# Side-chain swaps in a nanobody against a YXWGXW repeat protein

The target is a YXWGXW repeat-containing protein from Filimonas lacunae: MKTLWKSLTMMSIGALLLSSCASEVAVTEQPMAPVVVQTAPPYPGAVWIGGEWHPRGRQYYYVQPHYVRPRPSRTWQQGYWRSTPRGHVWQRGHWR

The starting binder is a 120-residue nanobody: QVQLQESGGGLVQPGGSLRLSCAASGLISSKYHMSWYRQAPGKERELVATTHEDGRYTQYADSVKGRFTISRDNAKNTVSLQMNSLKPEDTAVYYCNLLERVDGDYESYWGQGTQVTVSS

Modelled complex:
């Protein structure tokens, strides 16, 4: 009983490792972003976050551009599509 | 999972008024933007009005300033768009949008859209 449980745990760890080896979501063609006209900032210092692509399953979903509060002493670095041998992968934006 | 339910669309004569409403359920954060977008036939989806997550800032497209008013009820997680002095060019499908901030990241949710038609 305990020995079988330990063996199942090892097999589950192996299966989990295979699942965690799942690579970044790569697409053969970059999806087209909907056009969103940038409006004037709603308040001084508002930061425009460009569109972002979030992985969902084997595809990406779009999060549209919007304004956020600035972070003191930080600059927003917009995400971008990165080319790889497997296709295009979205590199997420971040604050630096 | 956030879900959005829109209501209030319909047919109205030029110069008339409509009130759109959008109720959100399934939120896990109190920090979210709520917005109205619209898409007319053959045109790109455009921002009409937004209420920002801090509750103090609203923003309008130039084409609707002075005619449309966005309002928000945080207790009910509901946003409304009062549309006055409607014009034929306001004809579009109107979409509610919610951007929920969770752990420093945003997720975007869309309603199914409600048709507004301004015609005599």
């Amino acid at each position: 009983m305990k020995t079988l449980w330990k063996s199942l745990t090892m097999m589950s760890i192996g299966a989990l490792l295979l699942s965690s080896c799942a690579s970044e979501v790569a697409v053969t063609e970059q999806p087209m972003a909907p056009v969103v006209v940038q409006t004037a900032p709603p308040y001084p210092g508002a930061v425009w976050i460009g569109g972002e692509w979030h992985p969902r399953g084997r595809q990406y979903y779009y999060v549209q551009p919007h304004y956020v509060r600035p972070r003191p002493s930080r600059t927003w670095q917009q995400g971008y599509w990165r080319s790889t041998p497997r296709g295009h992968v979205w590199q997420r934006g971040h604050w630096r | 999972q956030v879900q959005l339910q829109e209501s209030g669309g319909g047919l109205v004569q030029p110069g008339g008024s409509l009130r759109l409403s959008c109720a959100a359920s399934g939120l896990i954060s109190s920090k979210y933007h709520m917005s109205w977008y619209r898409q007319a036939p053959g045109k790109e989806r455009e921002l009409v009005a937004t209420t920002h997550e801090d509750g103090r800032y609203t923003q309008y497209a130039d084409s609707v300033k002075g005619r449309f008013t966005i309002s928000r009820d945080n207790a009910k997680n509901t946003v409304s768009l009062q549309m006055n002095s409607l014009k034929p060019e306001d004809t579009a499908v109107y979409y509610c949008n919610l951007l929920e901030r969770v752990d420093g990241d945003y997720e975007s949710y869309w309603g199914q859209g409600t048709q507004v038609t301004v015609s005599s």

Numbering runs sequentially along each chain, without an antibody scheme. The site on the target combines strand residues, including Val63, Gln64, His66 and Val68, with loops around Pro42, Arg69 and Arg92. The binder initially meets it mainly through its CDR2 and CDR3 loops.

All structures and binding changes here are computed by a model, not measured. Each round alters the parent, meaning the best design so far.

## Round 1: Asp105 to Glu

Asp105 in CDR3 forms a salt bridge with target Arg92. What happens when the acid is one carbon longer?

The swap is predicted to be strongly deleterious, and the model cannot place the binder reliably. Since the charge is unchanged, the extra length is the likely problem.

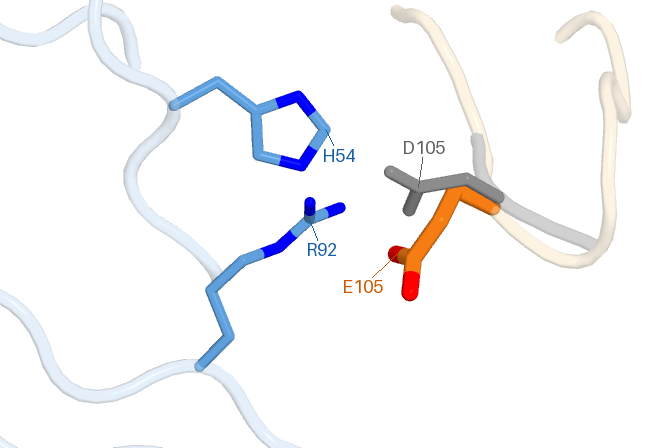
Asp105 to Glu on the parent's pose near target His54 and Arg92, with the old side chain gray, the new one orange and target residues blue. Here and below, any dashes link polar atoms that lie close in one sampled model; some don't hold up in repeat predictions, and the text doesn't count them.

## Round 2: His52 to Phe and Gly104 to Trp

His52 in CDR2 rests on target Pro42, while Gly104 in CDR3 grazes target Arg71. How do Phe and Trp fare in their places?

The pair is predicted to be beneficial and gives the new parent. Phe52 covers target Pro42 and Tyr43, and Trp104 lies against target Arg71 and Pro72. Binder Glu44 leaves target Val35, and binder Arg56 no longer sits near the like-charged target Arg69. Added aromatic packing probably helps, though the swaps' shares cannot be separated.

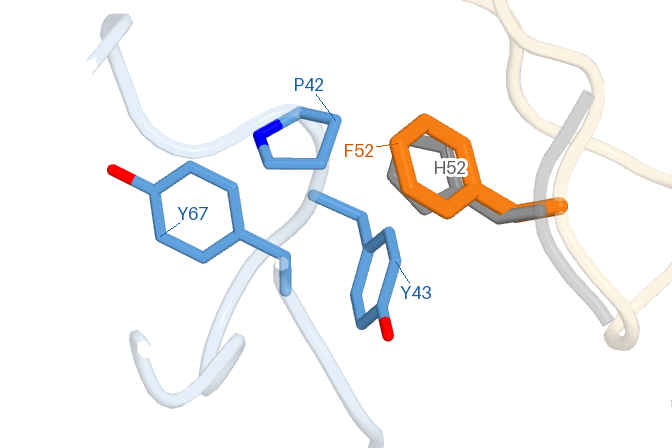
His52 to Phe, with the old binder laid onto the new pose, beside target Pro42, Tyr43 and Tyr67.

## Round 3: Asp54 to Ile

Asp54 in CDR2 began paired with target Arg69 but has no steady contact in the parent. Can it become Ile?

This is predicted to be strongly deleterious, leaving no trustworthy pose. The contacts do not explain why, though Asp may support the loop's turn.

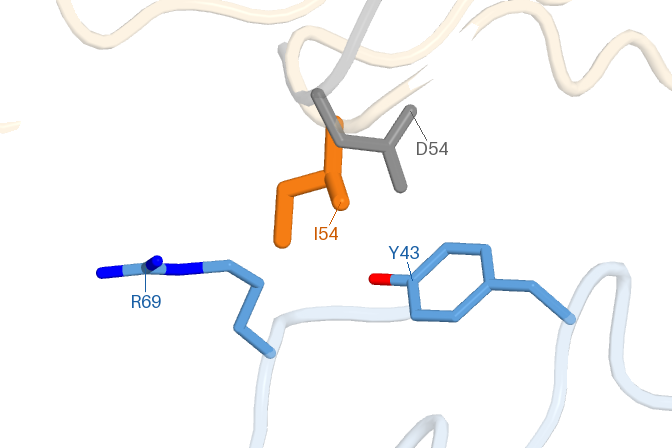
Asp54 to Ile on the parent's pose, near target Tyr43 and Arg69.

## Round 4: Arg101 to Asp

Arg101 in CDR3 lies close to target Arg69. What does reversing its charge do?

The reversal is predicted to be beneficial and is carried forward. Asp101 forms a salt bridge with target Arg69, presumably turning repulsion into attraction. Binder Lys31 and Trp104 now also pack against that arginine, and Trp104 reaches target Pro70.

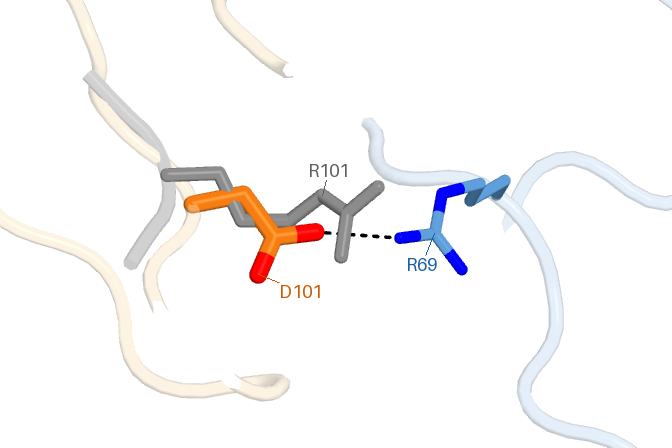
Arg101 to Asp beside target Arg69.

## Round 5: Glu107 to Arg and Ser108 to Leu

In CDR3, Glu107 hydrogen-bonds to target His54 and Tyr61, while Ser108 touches target Val63 and hydrogen-bonds to target Gln64. What follows from Arg and Leu here?

Together they are predicted to be deleterious. Arg107 finds no lasting partner, and Leu108 keeps only target Val63. Hydrogen bonds from binder Asn97 to target Gln64 and from the binder's Trp104 backbone to target Trp95 also vanish. The thinner polar network probably explains the loss, but neither swap is isolated.

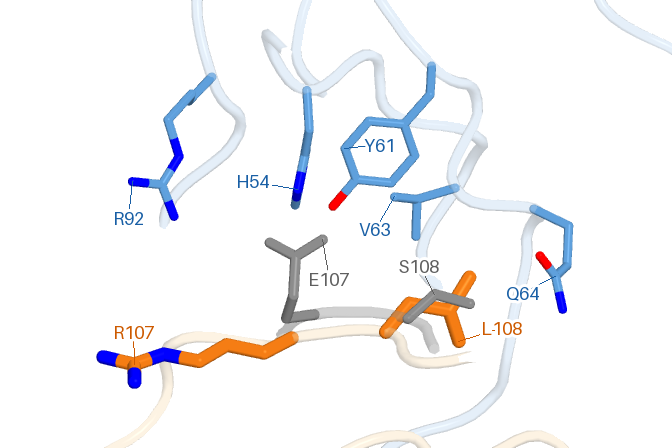
Glu107 to Arg and Ser108 to Leu among target His54, Tyr61, Val63, Gln64 and Arg92.

## Round 6: Trp104 to Lys

Binder Trp104 spreads across target Arg69 through Pro72 and onto Trp95. How does Lys compare?

Lys is predicted to be deleterious. It only brushes target Arg71, and binder Asp101 loses its salt bridge. A thin, positive chain seems a poor substitute for a broad ring among arginines and prolines.

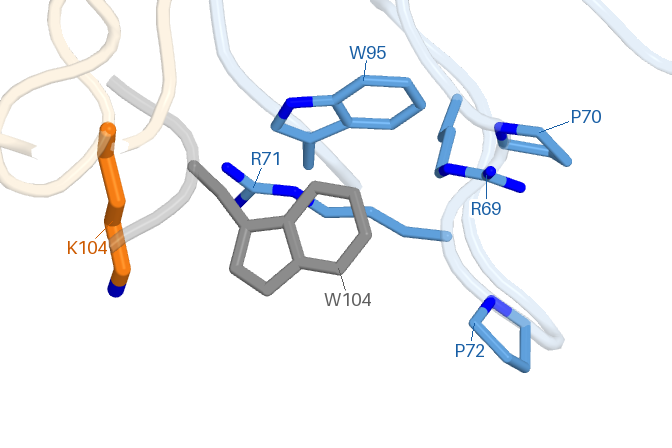
Trp104 to Lys beside target Arg69, Pro70, Arg71, Pro72 and Trp95.

## Round 7: His33 to Ser

His33 in CDR1 hydrogen-bonds to the backbone of target Tyr67. What is the effect of shrinking it to Ser?

The smaller residue is predicted to be beneficial, and this design becomes the parent. Ser33 makes no steady contact, and the binder's Trp104 backbone loses its bond to target Trp95, but binder Glu53 now packs against target Arg69. Removing bulk may let neighbors settle, although the contacts explain the gain only weakly.

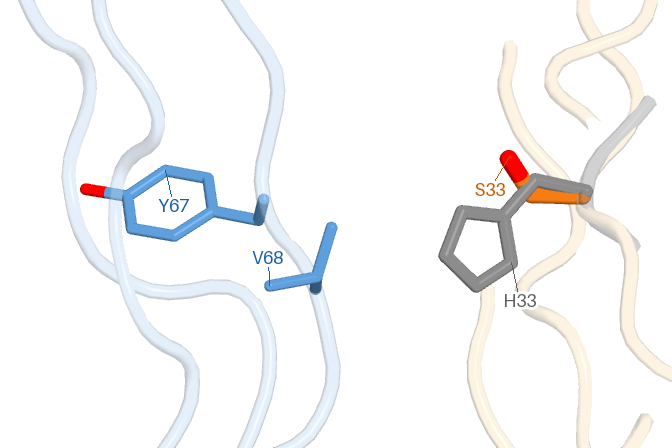
His33 to Ser near target Tyr67 and Val68.

## Round 8: Trp104 to Gln

Binder Trp104 still covers target Arg69 through Pro72 and Trp95. Can uncharged Gln take over?

The model predicts a deleterious result. Gln104 retains target Arg71 and Trp95 but misses both prolines, and binder Lys31 and Glu53 stop packing on target Arg69. A new salt bridge from binder Asp101 to target Arg71 does not compensate. Taken with Lys, this suggests that the ring's broad surface matters.

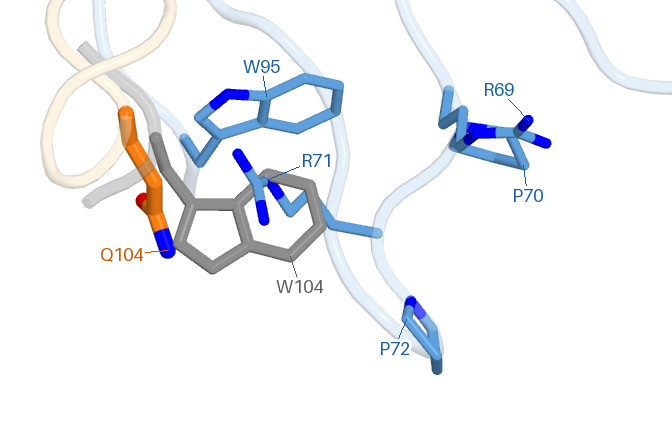
Trp104 to Gln beside target Arg69, Pro70, Arg71, Pro72 and Trp95.

## Round 9: Tyr57 to Thr and Leu99 to Ser

Tyr57 in CDR2 leans on target Tyr43, and Leu99 in CDR3 on target His66. What if they become Thr and Ser?

The combination is predicted to be strongly deleterious, with no dependable placement of the binder. Both swaps remove nonpolar surface, so either or both could be responsible.

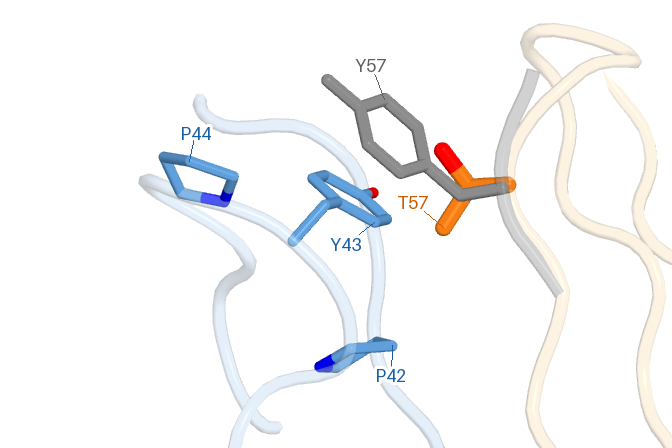
Tyr57 to Thr on the parent's pose, near target Pro42, Tyr43 and Pro44.

## Round 10: Tyr57 to Ile and Asn97 to Gln

Binder Tyr57 contacts target Tyr43, and Asn97 in CDR3 hydrogen-bonds to target Gln64. How do Ile and Gln perform?

These swaps are predicted to be deleterious. Ile57 packs against target Pro42 and Tyr43, but Gln97 barely meets target Gln64, and binder Glu53, Gln59 and Tyr106 each give up some packing. The missing ring, the lost hydrogen bond or both may be the cause.

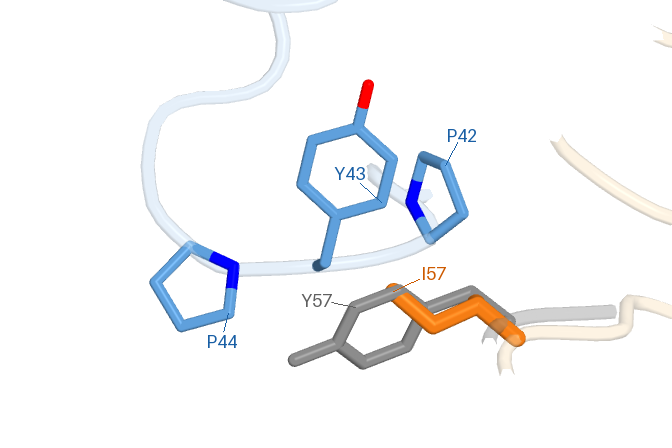
Tyr57 to Ile beside target Pro42, Tyr43 and Pro44.

## Round 11: Ser108 to Met

Binder Ser108 touches target Val63 and hydrogen-bonds to target Gln64. What does Met do there?

Met is predicted to be neutral, so the parent stays. It lies along target Val63, Gln64 and His66. Binder Tyr37 replaces residues 97 and 108 as the hydrogen-bond partner of target Gln64, and gains and losses appear to cancel.

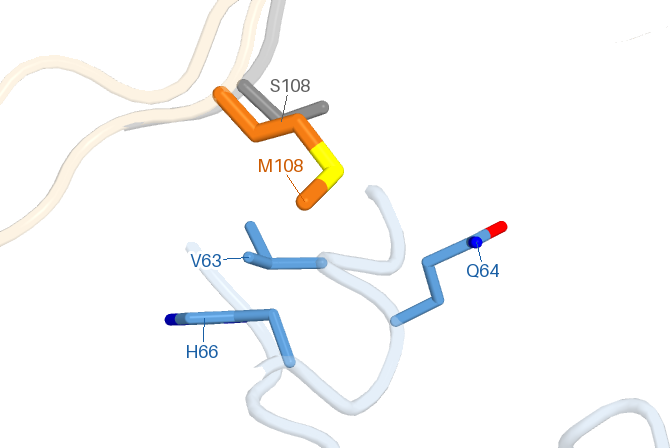
Ser108 to Met beside target Val63, Gln64 and His66.

## Round 12: Phe52 to Tyr

Binder Phe52 sits against target Pro42 and Tyr43. Does adding a hydroxyl matter?

The addition is predicted to be neutral and is not kept. Tyr52 preserves that packing and also reaches target Tyr67, suggesting that the shared ring does the useful work.

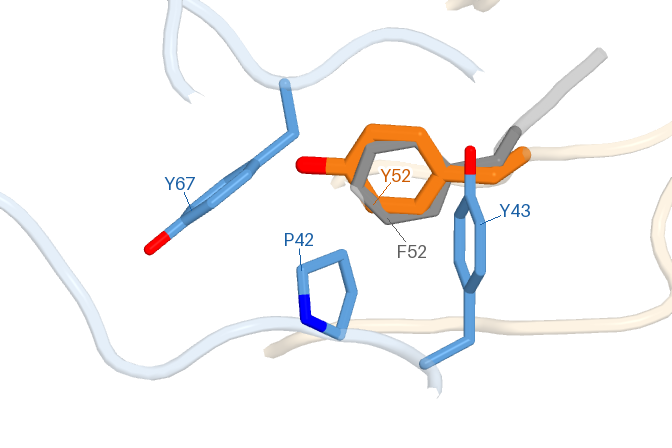
Phe52 to Tyr beside target Pro42, Tyr43 and Tyr67.

## Round 13: Glu53 to Gly and Tyr106 to Asp

Glu53 in CDR2 forms a salt bridge with target Arg69. Tyr106 in CDR3 nestles among target Ile49, Val68, Trp76 and Trp95, hydrogen-bonding to the last. What comes of Gly and Asp?

A strongly deleterious effect is predicted, and no convincing complex emerges. One swap removes a charge partner and the other puts charge where the target is nonpolar, so both are plausible causes.

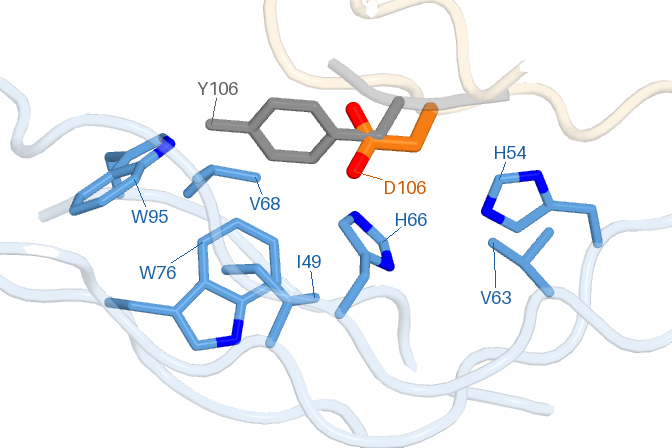
Tyr106 to Asp on the parent's pose, with target residues including Ile49, Val68, Trp76 and Trp95.

## Round 14: Tyr57 to Phe

Binder Tyr57 packs against target Tyr43. What happens without its hydroxyl?

The change is predicted to be neutral, leaving the parent in place. Phe57 makes the same contact, so the hydroxyl seems dispensable.

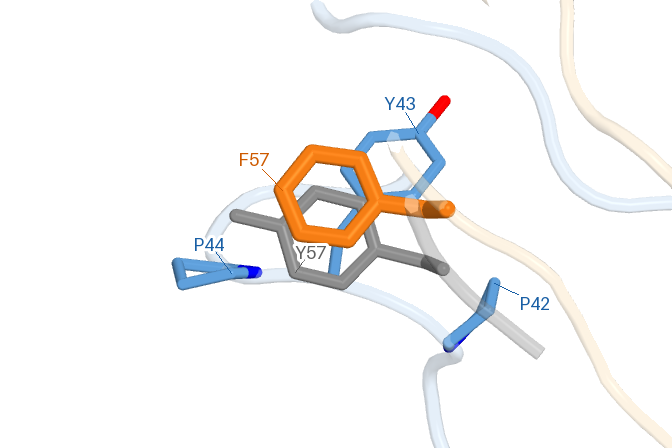
Tyr57 to Phe beside target Pro42, Tyr43 and Pro44.

## Round 15: Asp105 to Asn

Binder Asp105 pairs with target Arg92. How does the uncharged, similarly sized Asn fare?

Asn is predicted to be neutral and is not adopted. It hardly touches target Arg92, so the salt bridge appears to add little. Set beside the Glu result, this points to length mattering more than charge.

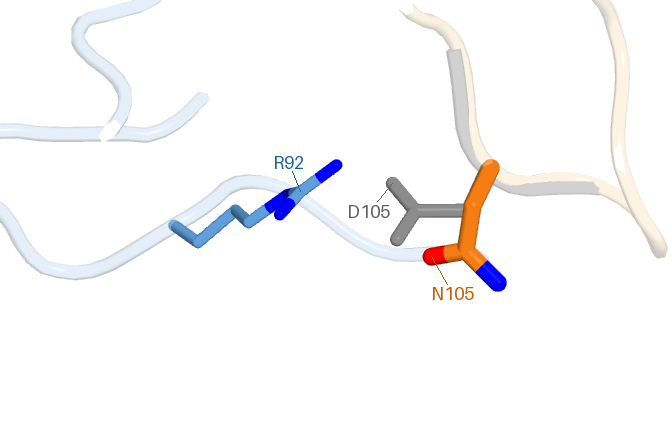
Asp105 to Asn near target Arg92.

## Round 16: Tyr106 to Trp

Binder Tyr106 packs among target Ile49, Val68, Trp76 and Trp95, with a hydrogen bond to Trp95. What does a larger ring bring?

It is predicted to be deleterious. Trp106 keeps the same neighbors but loses the hydrogen bond, although the binder's Trp104 backbone regains one to target Trp95. Tyrosine's size and hydroxyl probably suit this patch better.

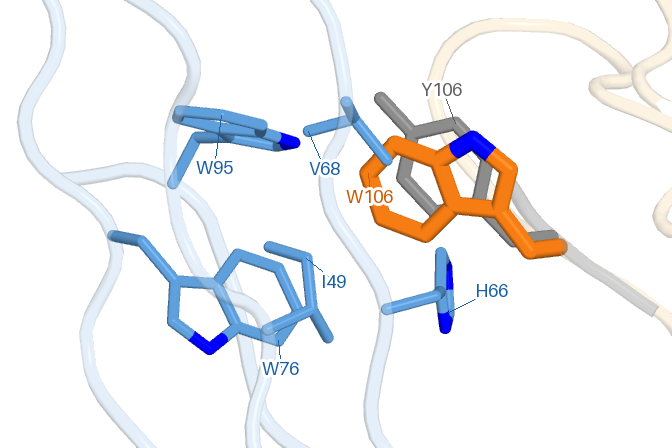
Tyr106 to Trp, with the old binder laid onto the new pose, among target Ile49, His66, Val68, Trp76 and Trp95.

## Round 17: Leu99 to Asp

Binder Leu99 rests against target His66. Can Asp serve instead?

The prediction is strongly deleterious, with the binder's position left uncertain. Asp probably strips away nonpolar packing and buries a charge, consistent with the earlier pair containing Ser99.

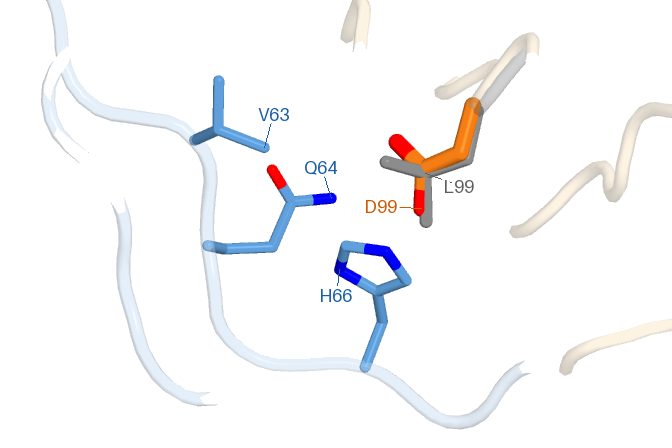
Leu99 to Asp on the parent's pose, near target Val63, Gln64 and His66.

## Round 18: Asn97 to Arg and Tyr106 to Asn

Binder Asn97 hydrogen-bonds to target Gln64, and binder Tyr106 occupies the patch by target Trp76 and Trp95. What results from Arg and Asn?

The two are predicted to be strongly deleterious, yielding no credible pose. Arg may crowd position 97 and Asn may leave the patch uncovered, but their effects cannot be told apart.

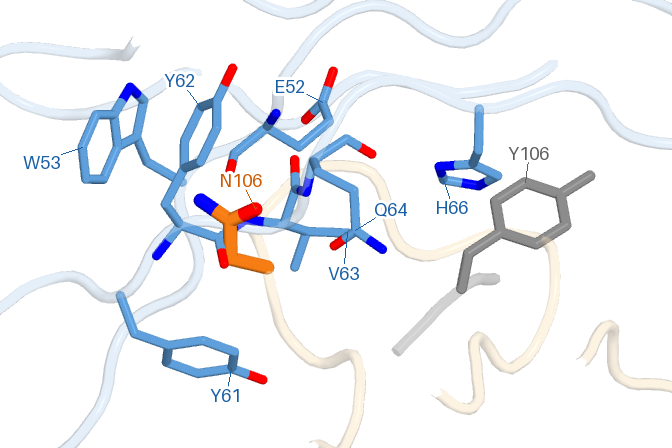
Tyr106 to Asn on the parent's pose, with target residues including Trp53, Tyr61, Val63, Gln64 and His66.

## The resulting design and the target's preferences

The best design comes from round 7 and carries His33 to Ser, His52 to Phe, Arg101 to Asp and Gly104 to Trp. It is predicted to bind far better than the start, with a confidently modelled interface.

Its sequence is: QVQLQESGGGLVQPGGSLRLSCAASGLISSKYSMSWYRQAPGKERELVATTFEDGRYTQYADSVKGRFTISRDNAKNTVSLQMNSLKPEDTAVYYCNLLEDVDWDYESYWGQGTQVTVSS

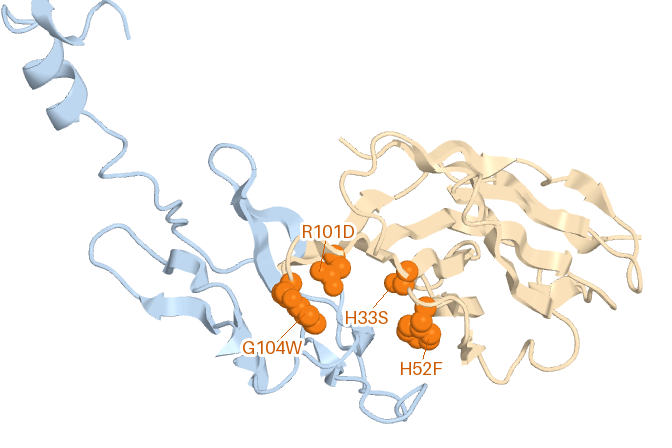
The final complex, with the target pale blue, the binder pale orange and side chains that differ from the start as orange spheres.

The predictions favor a binder built around aromatic packing. Trp104 covers the target's Arg69 to Pro72 loop, Tyr106 fits among target Ile49, Val68, Trp76 and Trp95, and Phe or Tyr serves at binder positions 52 and 57 against the target's Pro42 and Tyr43 patch. They also favor nonpolar Leu99 against target His66, a small residue at binder position 33, and acid near target Arg69, supplied by Asp101 and Glu53. Binder Asn97 and Glu107 hydrogen-bond to the target's strands and look worth keeping, though they and Glu53 are changed only in pairs. Binder position 105 accepts short Asp or Asn, and 108 accepts Ser or Met.

On the binder, the predictions argue against Arg at 101, Lys or Gln at 104, Glu at 105, Trp at 106, Asp at 99 and Ile at 54, even though that last position has no steady contact with the target.